The target was a TerB family tellurite resistance protein from a Flavobacteriales bacterium.

Target sequence: MNHQLFYKELGRLLYAIAAADGRVADKEVATLKQVVKEKLVPLEGSTDHFGSDQGYIAEFEFDVLADRDAEADGCFDSFIAYISQHLREVTPQLKDLVLDMADAVADSFHGTNKHELAYLIELRKELAKSGATA

Starting nanobody, numbered sequentially along the chain: QVQLVESGGGLVQAGGSLRLSCAASGFTFKIISMNWFRRAPGKEREFVAAIYSANGETFYTDSVQGRFTISRDHAKNTVSLQMNSLRPEDTAVYYCAALARDKLRYEYYWGQGTRVTVSA

Predicted complex (target, then binder):
């Protein structure tokens, strides 16, 4: 599994959750960046610059999407498509990380609402599948 | 109603090329991506390549990166996989698959598969 692509798609997932009810404000972007750093630092396995991990790839993608006011559904679609292509390669630990980050972002942006809850439910359903999408 | 029909499989020598095609019909909901998966003898089905409908972005599994090219013809509603520099380990049944969404319900729809055999 390509770690850089995974972190890019993770940024798309987190953006979709943050933007589920509308535009993401600049202040909320800063909050998300802190959540990403806190959750991803312990998972470093492929590269280490400035004491960092590849989590900044997710932050950068989130920034780009927020600047463009990207559609939340399209970003969520992108993550689901990516993870379903690689589900056999996703460890239980990585699934837990994805869920923890998704929950943290949902909690950071004025609590969980119906749109965020729908994303979280579908995310759990997709991660619970085994094998190549069958 | 939903149908995916693959064609273009066959026998080819290592180093050769082959082009697979998939015709899609009967979809009434949003197609997120068109995909190729493959199942080698004795192995589980694995992802090969995808092309996303929204932006045309493409993704490949590492073992085929730089050798295979997925493309889409919107006018004919077909997706193709150009396979170059084929290796014996590329021997598999190749499946066309569409990832579709209906109100945040995601499902894959599968073709019957087309066999590709790469001889040494």
């Amino acid at each position: 599994m390509n770690h850089q692509l995974f972190y890019k798609e993770l940024g798309r997932l987190l953006y979709a959750i943050a933007a589920a009810d509308g535009r993401v404000a600049d202040k909320e972007v800063a909050t998300l960046k802190q959540v990403v750093k806190e959750k991803l630092v312990p998972l470093e396995g492929s590269t280490d610059h400035f004491g960092s991990d590849q989590g900044y790839i997710a932050e950068f993608e989130f920034d780009v999407l927020a600047d463009r006011d990207a559609e939340a559904d399209g970003c969520f679609d992108s993550f689901i498509a990516y993870i379903s292509q690689h589900l056999r390669e996703v460890t239980p630990q990585l699934k837990d990380l994805v869920l923890d980050m998704a929950d943290a972002v949902a909690d950071s942006f004025h609590g969980t609402n119906k749109h965020e809850l729908a994303y979280l439910i579908e995310l759990r359903k997709e991660l619970a599948k085994s094998g190549a999408t069958a | 109603q939903v149908q995916l029909v693959e064609s273009g499989g066959g026998l080819v020598q290592a180093g050769g090329s082959l082009r697979l095609s998939c015709a899609a019909s009967g979809f009434t909901f949003k197609i997120i991506s068109m995909n190729w998966f493959r199942r080698a003898p004795g192995k589980e089905r694995e992802f090969v390549a995808a092309i996303y409908s929204a932006n045309g972005e493409t993704f490949y599994t590492d073992s085929v990166q730089g050798r295979f090219t997925i493309s889409r013809d919107h006018a004919k509603n077909t997706v193709s996989l150009q396979m170059n520099s084929l290796r014996p380990e590329d021997t598999a049944v190749y499946y066309c698959a569409a990832l579709a969404r209906d109100k945040l319900r995601y499902e894959y729809y599968w073709g019957q598969g087309t066999r590709v055999t790469v001889s040494a």

All structures and effects described here were computed, and none was confirmed by experiment.

## Trial 1: Y106F

The CDR3 replacement Y106F was predicted to be strongly deleterious relative to the starting design, which served as the reference. Y106 had rested against the target's F76, D77, I80 and E122 and hydrogen-bonded to D77. With phenylalanine, the nanobody could not be placed reliably. Since only the hydroxyl was removed, its bond to D77 was probably important.

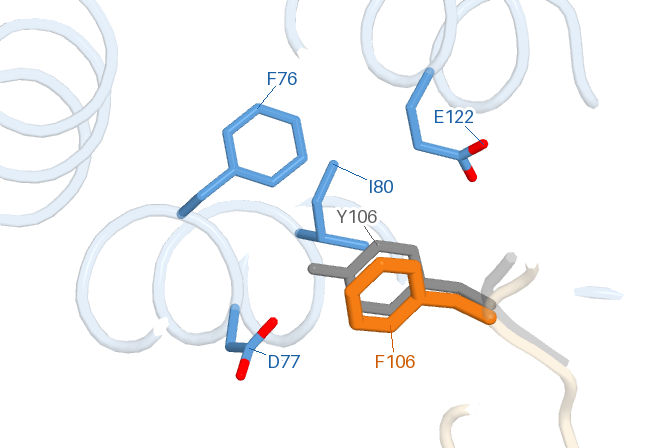
Y106F overlaid on the reference pose, with the old side chain in gray, the new one in orange and target residues F76, D77, I80 and E122 in blue. Dashes in these pictures mark polar contacts in a single prediction; the description keeps to bonds found in a majority of the models.

## Trial 2: E57D/L99K

Pairing a CDR2 replacement with one in CDR3, E57D/L99K was predicted to be severely deleterious. E57 had formed salt bridges with the target's K8 and R12, while L99 had covered target A81. The variant had no dependable binding geometry. A shorter acid or a charge at a nonpolar contact could each have contributed.

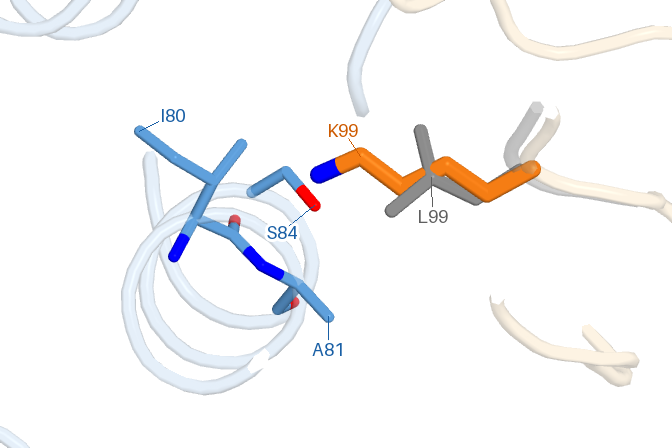
L99K superimposed on the reference pose beside target I80, A81 and S84.

## Trial 3: S33E/Y108N

The prediction for S33E/Y108N, in CDR1 and CDR3, was strongly deleterious. S33 had only grazed target A81, whereas Y108 had hydrogen-bonded to target S84 and lain against it and T133. The new complex was uncertain. Glutamate may have crowded the interface, or asparagine may have been too small to replace the ring, but the effects were not separated.

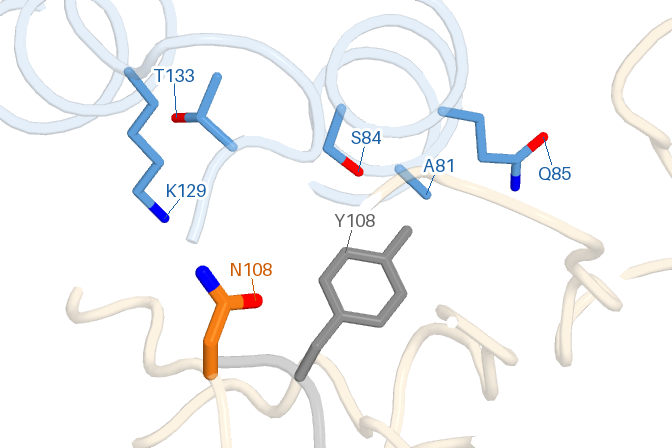
Y108N with target A81, S84, Q85, K129 and T133.

## Trial 4: Y106L

Y106L in CDR3 was predicted to be highly deleterious and yielded no trustworthy arrangement. Leucine offered hydrophobic surface for target F76 and I80, but its side chain could not hydrogen-bond to D77. Together with the phenylalanine result, this suggested that nonpolar bulk alone was insufficient here.

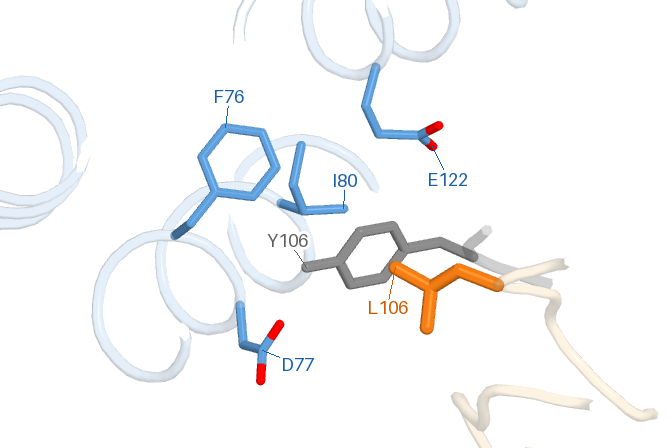
Y106L laid over the reference pose among target F76, D77, I80 and E122.

## Trial 5: Y52T/L99I

For Y52T/L99I, spanning CDR2 and CDR3, a large deleterious effect was predicted. Y52 had lain along target S78 and A81 and hydrogen-bonded to the backbone of Y82, and the binder's L99 had also met A81. The variant's placement was unresolved. Threonine's shorter reach or isoleucine's different branching might have spoiled the fit against this helix.

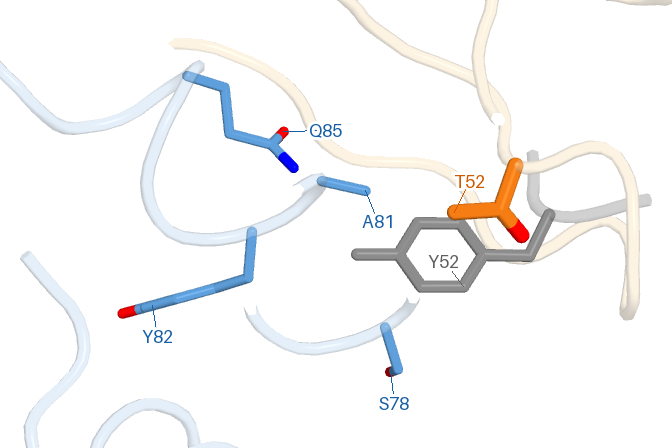
Y52T beside target S78, A81, Y82 and Q85.

## Trial 6: E57Y

In CDR2, E57Y was predicted to be strongly deleterious. It removed the carboxylate that had paired with the target's K8 and R12, and no reliable complex emerged. A bulky, uncharged ring was presumably a poor partner for this basic patch. The starting design remained the reference.

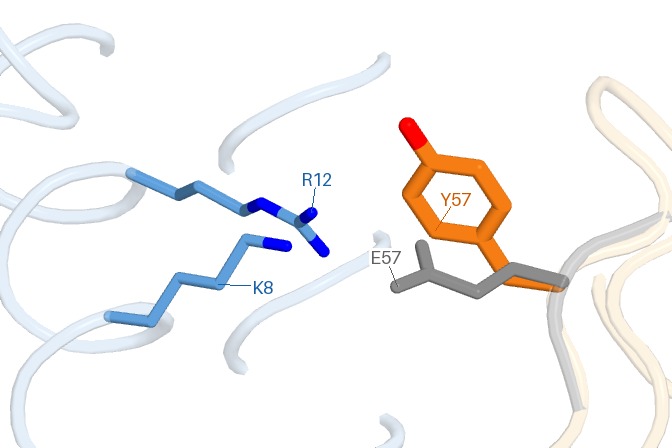
E57Y overlaid on the reference pose near target K8 and R12.

## Trial 7: F59D

The CDR2 replacement F59D was predicted to be beneficial and was carried into a new reference. Aspartate kept phenylalanine's contact with target L5 and added a hydrogen bond to H86, suggesting that a small polar group suited this site better than a ring.

Elsewhere, the binder's N35 gained a hydrogen bond to target Q85, and its R45 gained a backbone hydrogen bond to target R88 and contact with A134. The binder's Y52 lost its packing against target S78. Some of the benefit may therefore have come from a wider adjustment of the interface.

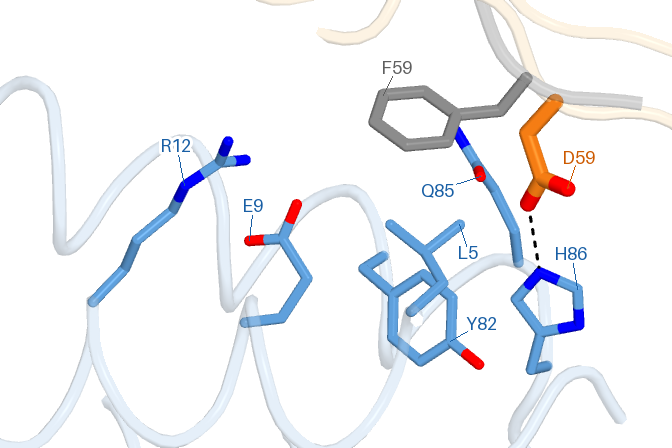
F59D with target L5, E9, R12, Y82, Q85 and H86.

## Trial 8: E57D

Made alone on the reference carrying D59, E57D was predicted to be deleterious. Glutamate had bridged to both K8 and R12 of the target. Aspartate, a methylene shorter, retained only K8 while staying near the like charge of target E9. The binder also lost a salt bridge from E44 to target R88, and the contacts of R45 with target R88 and A134. Reach appeared to matter along with charge.

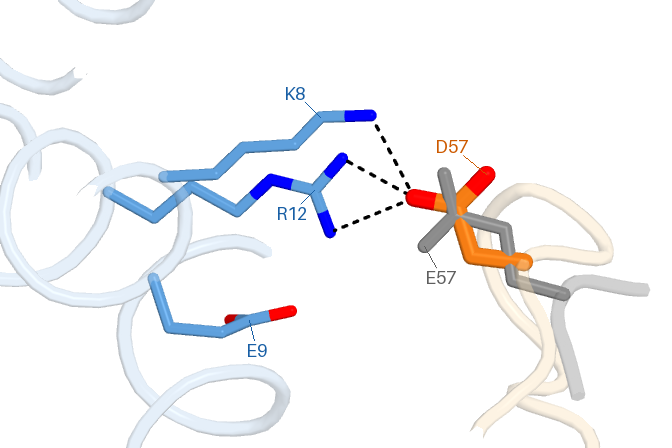
E57D facing target K8, E9 and R12.

## Trial 9: A50S/Y52R

A beneficial effect was predicted for A50S/Y52R in CDR2, and both replacements joined F59D in the reference. A50 had scarcely reached target Q85, whereas serine hydrogen-bonded to it. Y52 had contacted target A81 and bonded to Q85. Arginine kept the A81 contact, formed a salt bridge with target E9 and lay against S78, hydrogen-bonding to its side chain and backbone.

These gains apparently outweighed arginine's proximity to the positive target R12, as well as the loss of the binder's R45 backbone bond to target R88 and its W110 contact with target T133. This trial alone could not apportion the credit.

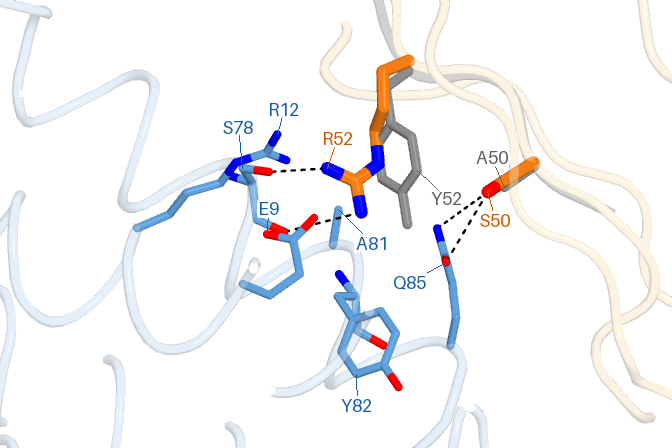
A50S/Y52R with target E9, R12, S78, A81, Y82 and Q85.

## Trial 10: Y106M/Y108S

Y106M/Y108S, which exchanged two CDR3 tyrosines, was predicted to be severely deleterious. Their rings had covered target F76, D77, I80, E122 and S84, with hydrogen bonds to D77 and S84. No reliable placement was found without them. Flexible methionine and small serine probably could not reproduce that combination of broad surface and polar tip, although their separate costs were unknown.

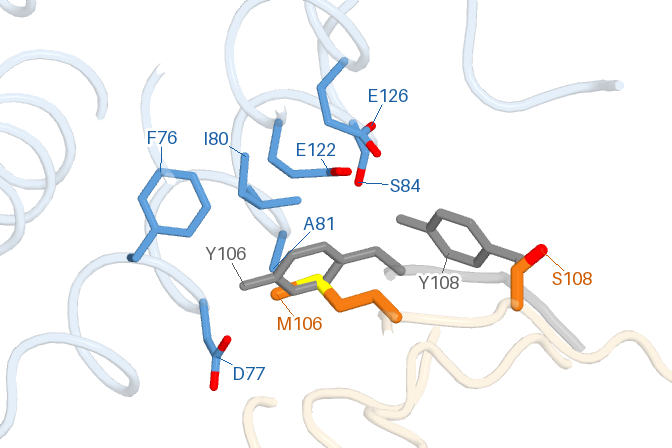
Y106M/Y108S superimposed on the reference pose, with target residues including F76, D77, I80, S84 and E122.

## Trial 11: S50Y

The prediction for S50Y in CDR2 was strongly deleterious. Tyrosine packed against target Q85 but gave up serine's hydrogen bond to it. That modest change in contacts did not readily explain so large an effect. The ring may have been too bulky for a site that had accommodated alanine and serine.

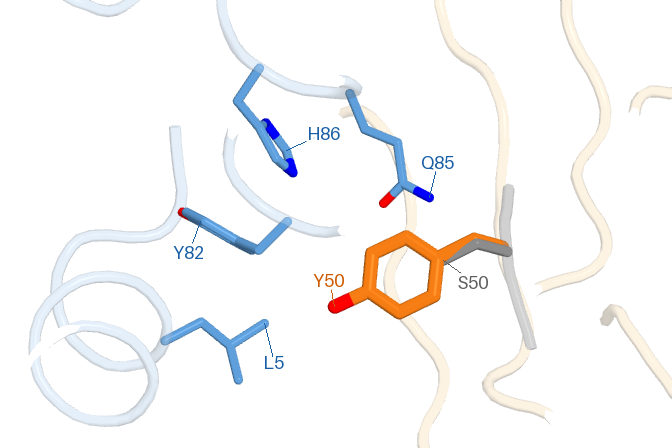
S50Y among target L5, Y82, Q85 and H86.

## Trial 12: R52Y

R52Y, which restored the original CDR2 tyrosine while keeping S50, was predicted to be deleterious. The ring lay against target D77 and S78, with hydrogen bonds to the backbone of G74 and S78. However, the salt bridge to target E9, the bond to the S78 side chain and the packing against A81 were gone. The comparison isolated an advantage for arginine, plausibly its ability to reach E9 while engaging the helix around S78.

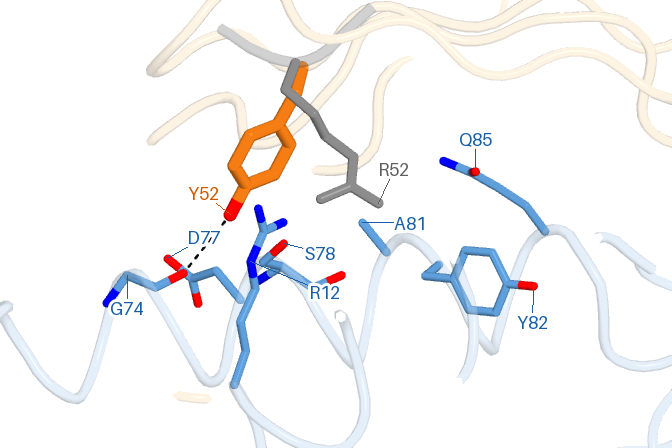
R52Y with target residues including G74, D77, S78 and A81.

## Trial 13: K30H

In CDR1, K30H was predicted to be neutral, and the reference kept lysine. The salt bridge from K30 to target D77 gave way to a glancing contact. That bridge seemed dispensable, perhaps because the binder's R101 and Y106 already supplied polar partners for the same aspartate.

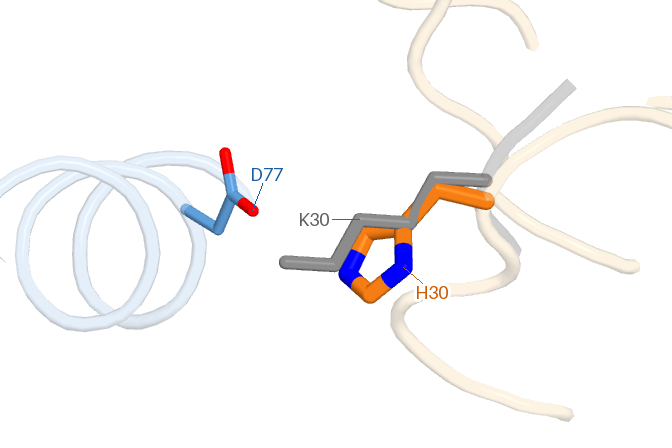
K30H beside target D77.

## Trial 14: S50G

A neutral effect was predicted for S50G in CDR2, so serine stayed. Glycine lost the hydrogen bond to target Q85 and hardly contacted it, implying that the bond added little. This supported bulk as the likelier problem with tyrosine here, and arginine as the main source of the benefit from A50S/Y52R.

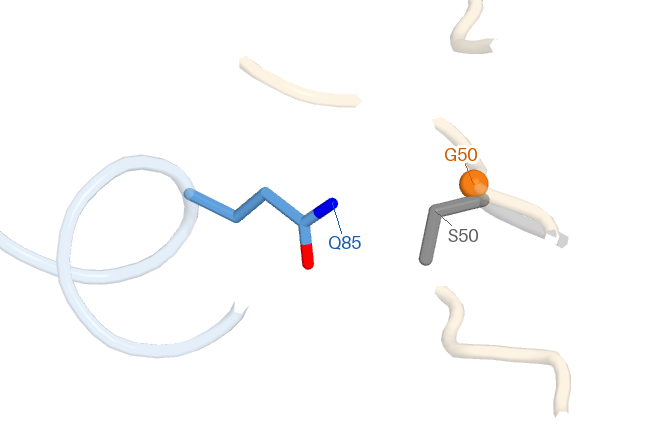
S50G beside target Q85.

## Trial 15: I32Q

The CDR1 replacement I32Q was predicted to be highly deleterious. Isoleucine had packed against target D77, and the glutamine variant could not be positioned with confidence. Although an amide can hydrogen-bond to aspartate, this position seemed to depend on a compact, nonpolar shape.

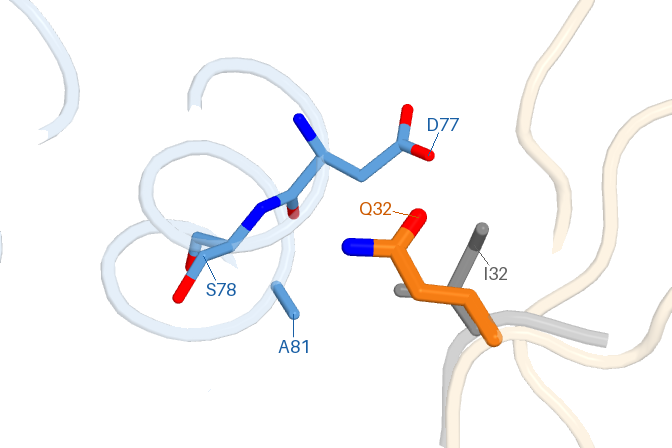
I32Q laid over the reference pose near target D77, S78 and A81.

## Trial 16: S50T/R52H

Together, the CDR2 replacements S50T/R52H were predicted to be deleterious and were not retained. Threonine preserved the hydrogen bond to target Q85 and added packing there, while the binder's W110 regained contact with target T133. Histidine, however, only brushed target S78 and lost arginine's interactions with E9 and A81. That loss was the likelier cause, though a cost from threonine could not be excluded.

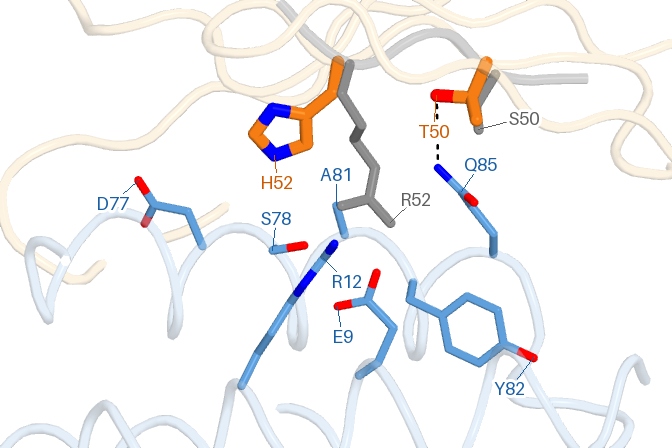
S50T/R52H with target residues including E9, R12, S78, A81 and Q85.

## The final design and the target's preferences

The best design was the reference established in trial 9, carrying A50S/Y52R/F59D. Its interface was modelled with confidence, and the combined replacements were predicted to be strongly beneficial relative to the start.

Final sequence: QVQLVESGGGLVQAGGSLRLSCAASGFTFKIISMNWFRRAPGKEREFVASIRSANGETDYTDSVQGRFTISRDHAKNTVSLQMNSLRPEDTAVYYCAALARDKLRYEYYWGQGTRVTVSA

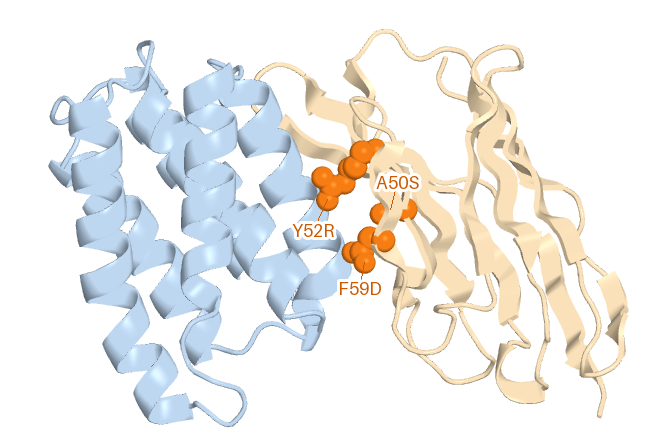
The whole final complex, with the target in pale blue, the nanobody in pale orange and the side chains that differ from the start as orange spheres.

The predictions favored a binder that fitted closely along the target helix from F76 to H86. The clearest requirements were tyrosine at binder position 106, combining ring packing with a hydrogen bond to target D77, and nonpolar isoleucine at 32. The binder's L99, R101, L104 and Y108 extended this surface, but none was tested alone.

In CDR2, the predictions favored side chains matched to the target's polar groups in both chemistry and length: arginine at 52 for target E9 and S78, glutamate at 57 for K8 and R12, and aspartate at 59 for H86. Binder position 50 was best kept small, with serine and glycine about equivalent, and position 30 tolerated histidine despite losing its salt bridge. The predictions disfavored removing the hydroxyl at 106, placing glutamine at 32 or a large ring at 50, exchanging arginine for tyrosine at 52, and shortening or neutralizing the acid at 57.